# Reading the interface of a minibinder against a HipA-like protein

The starting design is a 70-residue minibinder with several strands and a helix, and it has no reliably predicted position on its target, a HipA-like C-terminal domain-containing protein from Oscillospiraceae.

Starting binder: MELLSSRKEPDSTIATFHTDHGFYLTVTARKRDGHWSFDVDVVADPDADQAKYFADIVEALALFGEVYRQ

Target: MYEVEPLSEYLAAQLAEQICPSYTAYDLSLHYGKLVSKCSLFTSESQGLAKAGRIFGEERTMPQLLQYFSSIGSEDAFRRMCVLDALILNPDRHYGNFGVLFDVETMQILCMAPVFDNNRSLFPELDEEQLSRPEWYVEKCRPRLGRDFIVNAQGLLTDAIRSDLKNLQGFSFHSHPDVEIPARRLNLLSKIVNRQIDRILLE

Predicted starting complex, target first:
Amino acid sequence: MYEVEPLSEYLAAQLAEQICPSYTAYDLSLHYGKLVSKCSLFTSESQGLAKAGRIFGEERTMPQLLQYFSSIGSEDAFRRMCVLDALILNPDRHYGNFGVLFDVETMQILCMAPVFDNNRSLFPELDEEQLSRPEWYVEKCRPRLGRDFIVNAQGLLTDAIRSDLKNLQGFSFHSHPDVEIPARRLNLLSKIVNRQIDRILLE
Amino acid sequence: MELLSSRKEPDSTIATFHTDHGFYLTVTARKRDGHWSFDVDVVADPDADQAKYFADIVEALALFGEVYRQ
């Protein structure tokens, strides 16, 4: 099995930094010759994570989820997570991969948790030849939340998010100082992300 | 919203609420291996107002914080 999922995690975080108010930064390293990703914890002795599956019990519609996160003051964060997922083509945003932070001393819900766990994003299973002709793979890729990445993102845009996407046009992934990443793969993935940006803005 | 029952232990707190919209919401906080987690279980009356479900969850979690602190 190839070690591409840590790379996808690292690359997805570069986009999350640009579009999400709170995100988990992932770094890359080699551990005994194997590629691994690592991040800092966003929980602490005073803050815990309640994953979405623990709060909702069952899967909910996109309007229901938006309503909930709006009720706790995290509407923008939820919108931006879904837009990010459309940019990175994340097929695995299940109810264990997002949630809320709570204060462990008071048991009060604080806000939506930082975006995390993007390792299935950006086609970790595809090689460069497949990525050079991405249209079929993009068209077959579906989100776990809602029915379609582009429709989801377009329905969740705000003026601020639209402005941020316009500023992101021309985005390119950067490499890592200590881990060699094939330049062609970075270029091909950057083109896919830019296509997603353009499709979301087309409306 | 009405608190129907609660139980507080050193490593867990459980409370059941009945909402004006037909939901019984049981909120459980558990500490395991030094970490707290939340769970919400729902039982809805046949005529429960589904449009109010998430508002009721938000209210129940706020009231749960008061139960936990008592």
């Amino acid at each position: 099995m190839y070690e591409v999922e840590p790379l996808s995690e690292y690359l997805a975080a570069q986009l999350a930094e640009q579009i999400c108010p709170s995100y988990t930064a992932y770094d890359l390293s080699l551990h005994y010759g194997k590629l691994v990703s690592k991040c800092s914890l966003f929980t602490s002795e005073s803050q815990g994570l309640a994953k979405a599956g623990r709060i909702f019990g069952e899967e909910r519609t996109m309007p229901q989820l938006l309503q909930y996160f709006s009720s706790i003051g995290s509407e923008d964060a939820f919108r931006r997570m879904c837009v990010l997922d459309a940019l990175i083509l994340n097929p695995d945003r299940h109810y264990g991969n997002f949630g809320v932070l709570f204060d462990v001393e008071t048991m009060q819900i604080l806000c939506m948790a930082p975006v995390f766990d993007n390792n299935r994003s950006l086609f970790p299973e595809l090689d460069e030849e497949q990525l050079s002709r991405p249209e079929w793979y993009v068209e077959k890729c579906r989100p776990r939340l809602g029915r379609d990445f582009i429709v989801n993102a377009q329905g969740l845009l705000t003026d601020a998010i639209r402005s941020d996407l316009k500023n992101l046009q021309g985005f390119s992934f950067h490499s890592h100082p200590d881990v060699e990443i094939p330049a062609r793969r970075l270029n091909l993935l950057s083109k896919i992300v830019n296509r997603q940006i353009d499709r979301i803005l087309l409306e | 919203m009405e608190l129907l029952s609660s139980r507080k232990e050193p490593d867990s707190t459980i409370a059941t609420f009945h909402t004006d919209h037909g939901f019984y919401l049981t909120v459980t906080a558990r500490k395991r291996d030094g970490h707290w987690s939340f769970d919400v279980d729902v039982v809805a009356d046949p005529d429960a107002d589904q449009a109010k479900y998430f508002a009721d969850i938000v209210e129940a979690l706020a009231l749960f914080g008061e139960v936990y602190r008592q």

Every structure and outcome here is computed, and none has been confirmed by experiment. Each mutant is made from the current lead, the best design so far, and is compared with it.

## 1. Y68F

Can you tell whether Y68F damages the interface? Yes, binding is predicted to suffer. The mutation removes the hydroxyl from Tyr68 in the binder's helix. Neither version can be placed on the target with confidence, so contacts cannot explain the loss. The starting design remains the current lead.

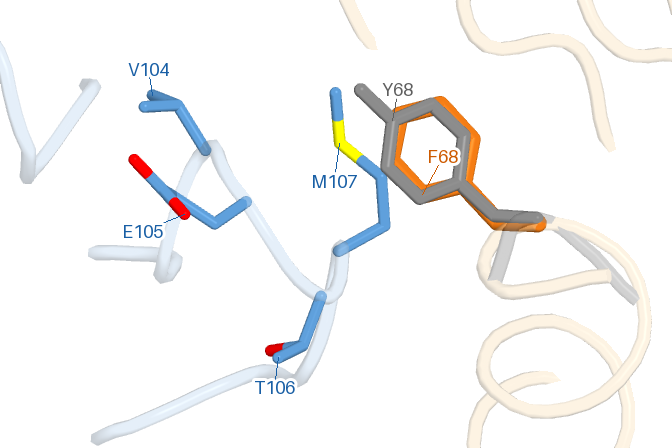
Y68F, with the old side chain in gray, the new one in orange, and target residues Val104, Glu105, Thr106 and Met107 in blue. Only one of the repeated predictions is pictured each time, with dashes for its possible hydrogen bonds; the text counts only contacts that most of the models share.

## 2. F38L

Does F38L strengthen predicted binding? Yes, the modelled binding is stronger. The binder now takes a definite position, with Leu38 on its fourth strand resting against target Phe102. A flexible aliphatic chain may fit this hydrophobic spot better than a rigid ring. This mutant becomes the current lead.

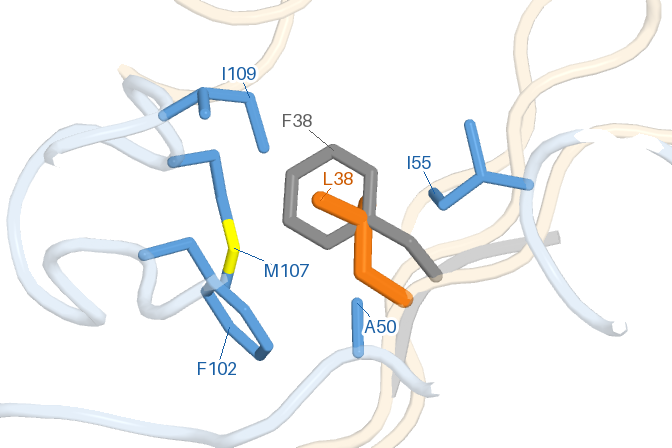
F38L among target residues Ala50, Ile55, Phe102, Met107 and Ile109.

## 3. I57V

Does the I57V mutant lose predicted affinity? No, affinity is expected to be preserved. Ile57 in the binder's helix only grazes target Ile55, and valine does the same, so the missing carbon apparently contributes little. The mutation is not kept.

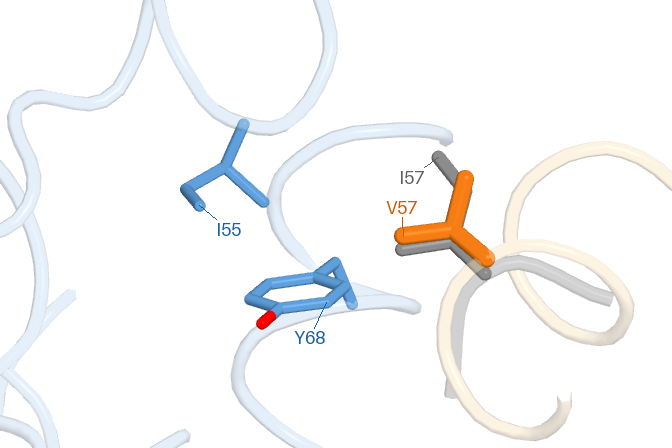
I57V with target residues Ile55 and Tyr68.

## 4. L38V

Is the L38V mutant modelled as a poorer binder than the current lead? Yes, it is predicted to be far poorer. Binder Leu38 lies against target Phe102, whereas the valine version finds no dependable placement. Valine is also hydrophobic but shorter, which suggests that this position needs reach. Leucine stays.

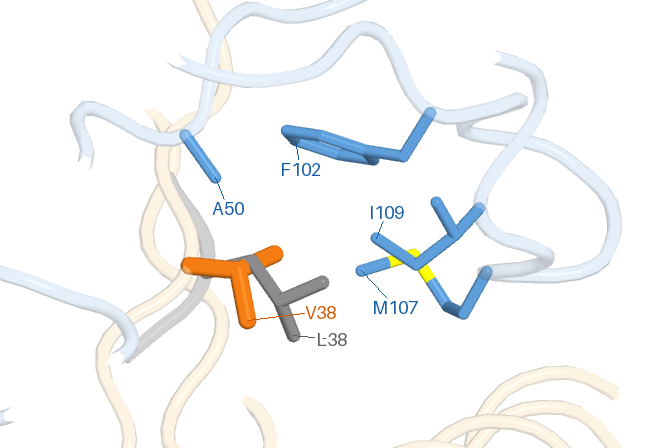
L38V with target residues Ala50, Phe102, Met107 and Ile109.

## 5. R69Y

Would you expect R69Y to damage the interface? No, predicted binding holds. Arg69, in the binder's tail, leans on target Thr106 and hydrogen-bonds to its backbone. Tyrosine gives up that bond but contacts both Thr106 and Met107. Meanwhile, binder Tyr68 loses its hydrogen bond to the target's Val104 backbone and its packing against Glu105 and Thr106. Either the new contact compensates or the lost ones matter little. The current lead is unchanged.

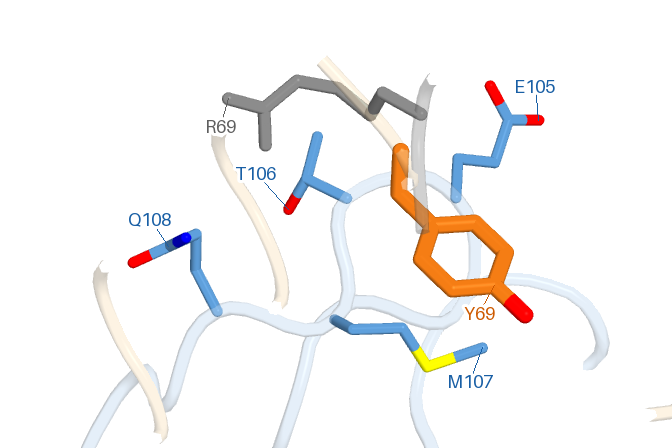
R69Y beside target residues Glu105, Thr106, Met107 and Gln108.

## 6. V40M

Does V40M tighten modelled binding? No, the prediction stays about the same. Val40, on the binder's fourth strand, forms a backbone-to-backbone hydrogen bond with target Arg54 and sits against Ile55. Methionine keeps the bond and loses the packing, hinting that the backbone matters most here. Valine is retained.

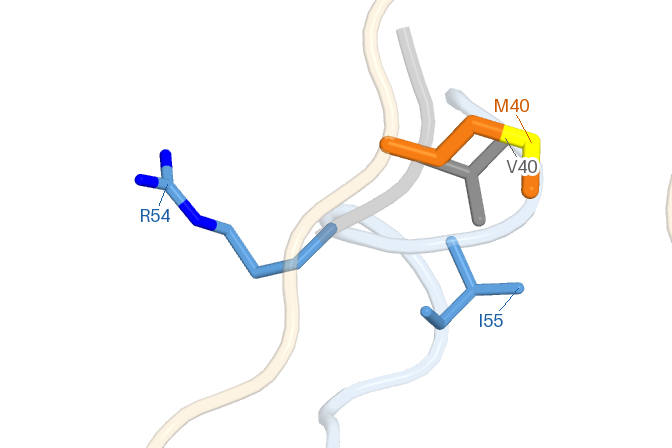
V40M with target residues Arg54 and Ile55.

## 7. L61Q

Is the L61Q mutant expected to lose affinity? Yes, predicted affinity falls. Leu61 in the binder's helix meets target Ile109, and with glutamine the binder's placement becomes uncertain. A polar amide is probably costly to bury against this nonpolar surface. The mutation is dropped.

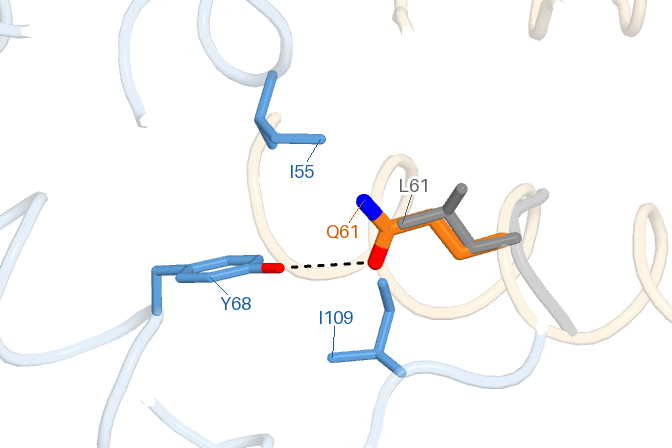
L61Q with target residues Ile55, Tyr68 and Ile109.

## 8. Y53M

Is the Y53M mutant predicted to bind more poorly than the current lead? No, it is modelled as equivalent. Tyr53 in the binder's helix hydrogen-bonds to the backbone of target Phe56 and lies along Arg60, while methionine merely brushes Arg60. Elsewhere, binder Leu38 gains contact with target Ala50 and binder Ile57 with target Phe56, while binder Leu61 leaves target Ile109. The gains may offset the losses. Tyrosine stays.

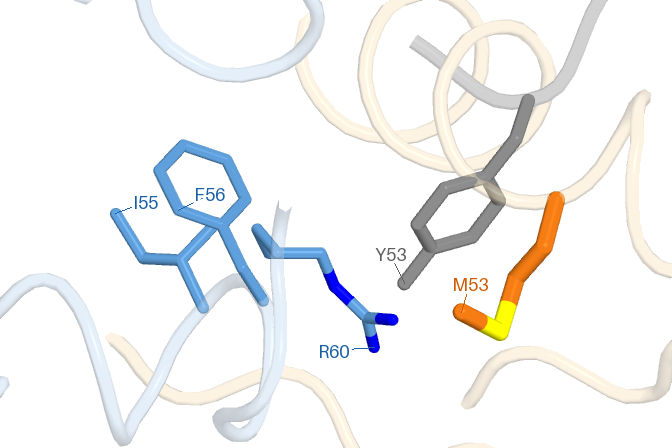
Y53M near target residues Ile55, Phe56 and Arg60.

## 9. F54R

Can you say whether F54R harms the interface? Yes, predicted binding suffers badly. Phe54 in the binder's helix nestles among target Phe56, Arg60, Gln64 and Tyr68, and the arginine mutant has no trustworthy docked arrangement. Losing the hydrophobic ring is the likely cause, perhaps compounded by a positive charge near target Arg60. The current lead stands.

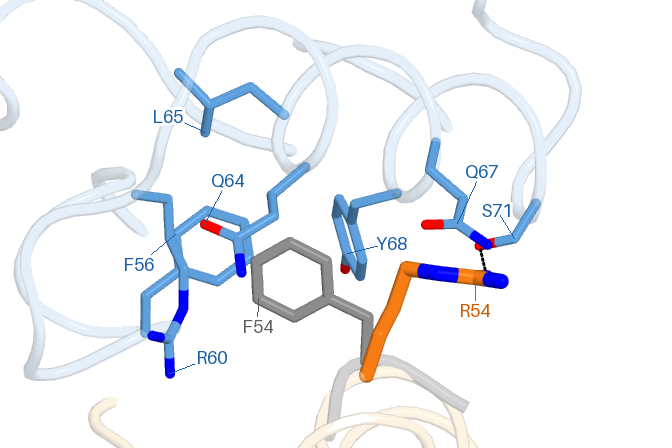
F54R amid target residues including Phe56, Arg60, Gln64 and Tyr68.

## 10. F54H

Does F54H strengthen predicted binding? No, modelled binding gets far weaker. Histidine offers a ring to the same target pocket around Phe56 and Tyr68, yet the binder again fails to settle. Its ring is smaller and more polar, so both replacements point to a need for hydrophobic bulk. Binder Phe54 is kept.

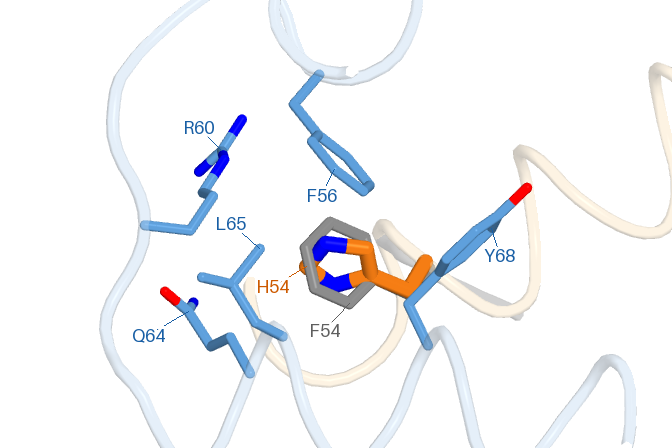
F54H laid onto the earlier design's pose, with target residues Phe56, Arg60, Gln64, Leu65 and Tyr68.

## 11. L38M

Does the L38M mutant lose computed affinity? No, it is predicted to gain a great deal. Where binder Leu38 packs only against target Phe102, methionine reaches Ala50, Ile55, Phe102 and Ile109. Its long, unbranched chain plausibly follows a pocket that valine underfills, leucine partly fills and phenylalanine fits awkwardly.

The surrounding interface shifts too. Binder Trp36 gains a backbone-to-backbone hydrogen bond with Leu49 on a target strand, binder Ala29 meets target Phe102, and binder Ile57 meets target Phe56. Binder Leu61 parts from target Ile109, and binder Tyr68 loses its bond to the target's Val104 backbone. This mutant becomes the current lead.

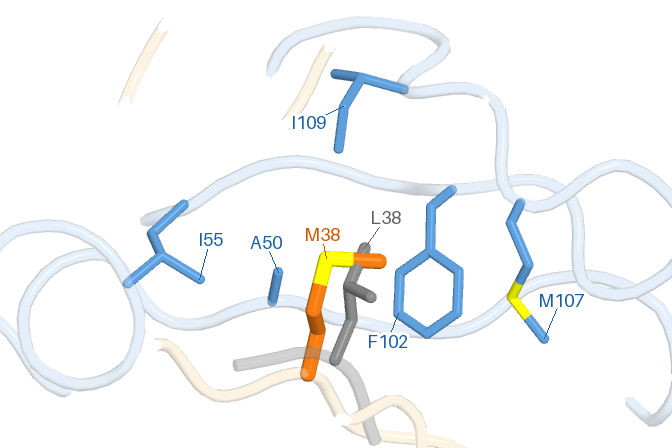
L38M among target residues Ala50, Ile55, Phe102, Met107 and Ile109.

## 12. V58W

Is the V58W mutant a poorer predicted binder than the current lead? Yes, it is modelled as much poorer. Val58 in the binder's helix rests on target Tyr68, and tryptophan also reaches Ser71. Binder Leu61 regains target Ile109, and binder Arg69 bonds to the target's Thr106 backbone. However, binder Met38 and Leu61 both lose target Ile55, and binder Ala29 loses target Phe102. The bulky ring seems to lever the hydrophobic core of the interface apart. Valine stays.

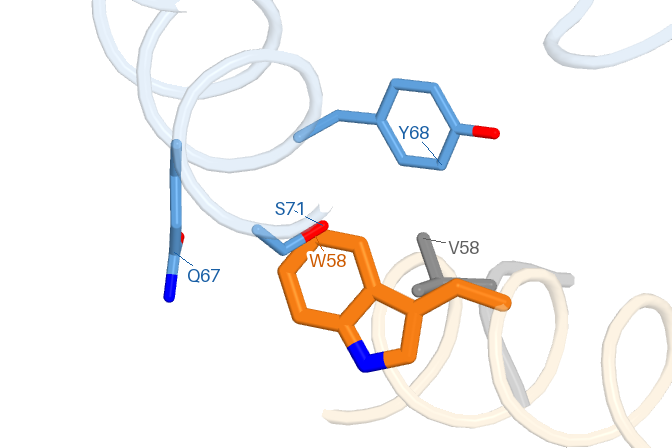
V58W with target residues Gln67, Tyr68 and Ser71.

## 13. M38D

Would you expect M38D to damage the interface? Yes, predicted binding suffers severely. Binder Met38 occupies the pocket formed by target Ala50, Ile55, Phe102 and Ile109, and aspartate leaves the binder without a reliable position. A short, charged side chain presumably neither fills this pocket nor recovers the cost of shedding water. Methionine is retained.

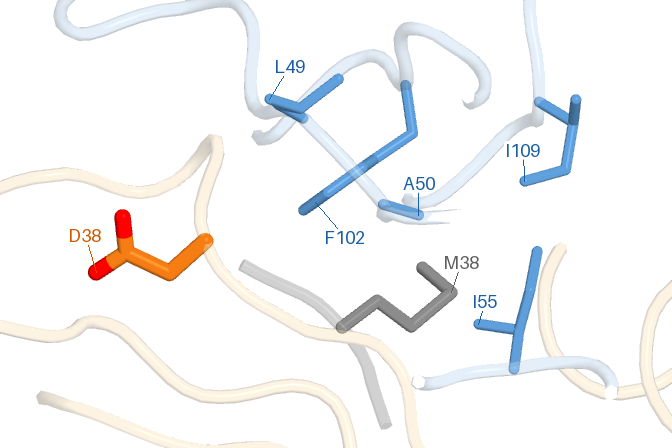
M38D laid onto the earlier design's pose, with target residues Leu49, Ala50, Ile55, Phe102 and Ile109.

## 14. L61Q

With binder Met38 in place, does L61Q strengthen predicted binding? No, modelled binding is far weaker. Binder Leu61 now lies against target Ile55 and Phe56, whereas glutamine hydrogen-bonds to target Tyr68 and contacts Ile109. Binder Tyr68 recovers its bond to the target's Val104 backbone, but binder Met38 loses target Ala50 and Ile55, and binder Ala29 loses target Phe102. The added hydrogen bonds apparently cannot replace the hydrophobic packing. Leucine stays.

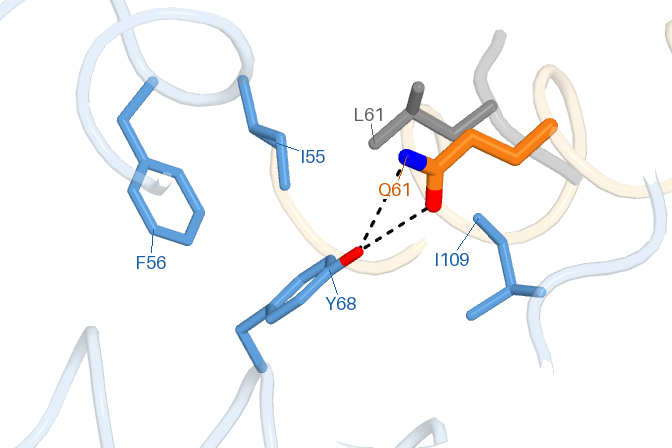
L61Q with target residues Ile55, Phe56, Tyr68 and Ile109.

## 15. H35N

Does the H35N mutant lose predicted affinity? No, computed affinity is preserved. His35 on the binder's fourth strand only skims target Leu41 and Thr43, and asparagine skims just Thr43. Binder Ala29 also loses contact with target Phe102, at no evident cost. Position 35 appears peripheral, and the mutation is not carried forward.

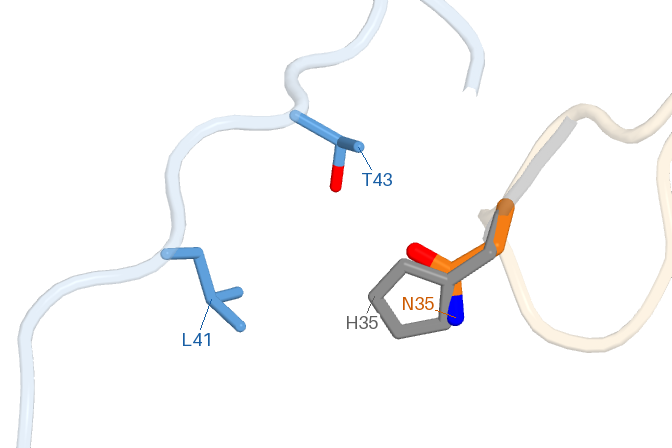
H35N beside target residues Leu41 and Thr43.

## 16. T13R

Is the T13R mutant expected to be a poorer binder than the current lead? No, it is predicted to be far better. Thr13, on the binder's second strand, hardly reaches target Met107, while arginine packs against it, probably through the nonpolar stretch of its long side chain. The salt bridge between binder Asp39 and target Arg54 is lost, so the contacts only partly explain so large a gain. The mutation is carried forward.

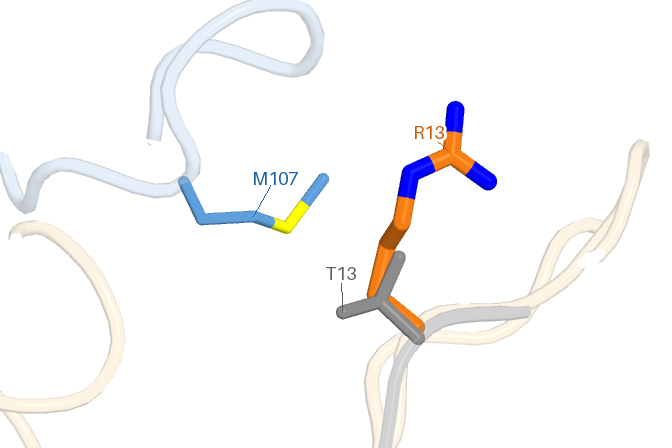
T13R with target residue Met107.

## What this target wants from a binder

The best design overall is the T13R mutant, which differs from the start by T13R and F38M. It has a confidently modelled interface and is predicted to bind far better than the starting design.

Final binder: MELLSSRKEPDSRIATFHTDHGFYLTVTARKRDGHWSMDVDVVADPDADQAKYFADIVEALALFGEVYRQ

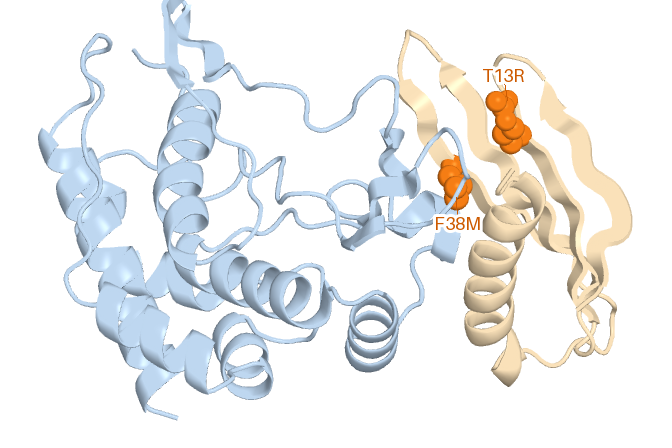
The whole final complex, with the target in pale blue, the binder in pale orange, and the side chains that differ from the start as orange spheres.

The predictions favor a largely hydrophobic interface built from the binder's strands and helix. Binder position 38 does best with a long, flexible, nonpolar side chain, here methionine against target Ala50, Ile55 and Phe102. On either side, binder Trp36 and Val40 form backbone hydrogen bonds with target Leu49 and Arg54, respectively. Position 13 favors arginine, which is long enough to join binder Ala29, Trp36, Phe64 and Tyr68 around target Met107.

On the binder's helix, the predictions favor phenylalanine at 54 for the pocket between target Phe56 and Tyr68, a compact valine at 58 against target Tyr68, and a nonpolar leucine at 61 against target Ile55 and Phe56. Binder positions 35, 40, 53, 57 and 69 each tolerate the one substitution tried.

The predictions disfavor short, charged or rigid aromatic side chains at binder position 38, polar or charged ones at 54, a bulky ring at 58, and an amide at 61, even one that gains a hydrogen bond.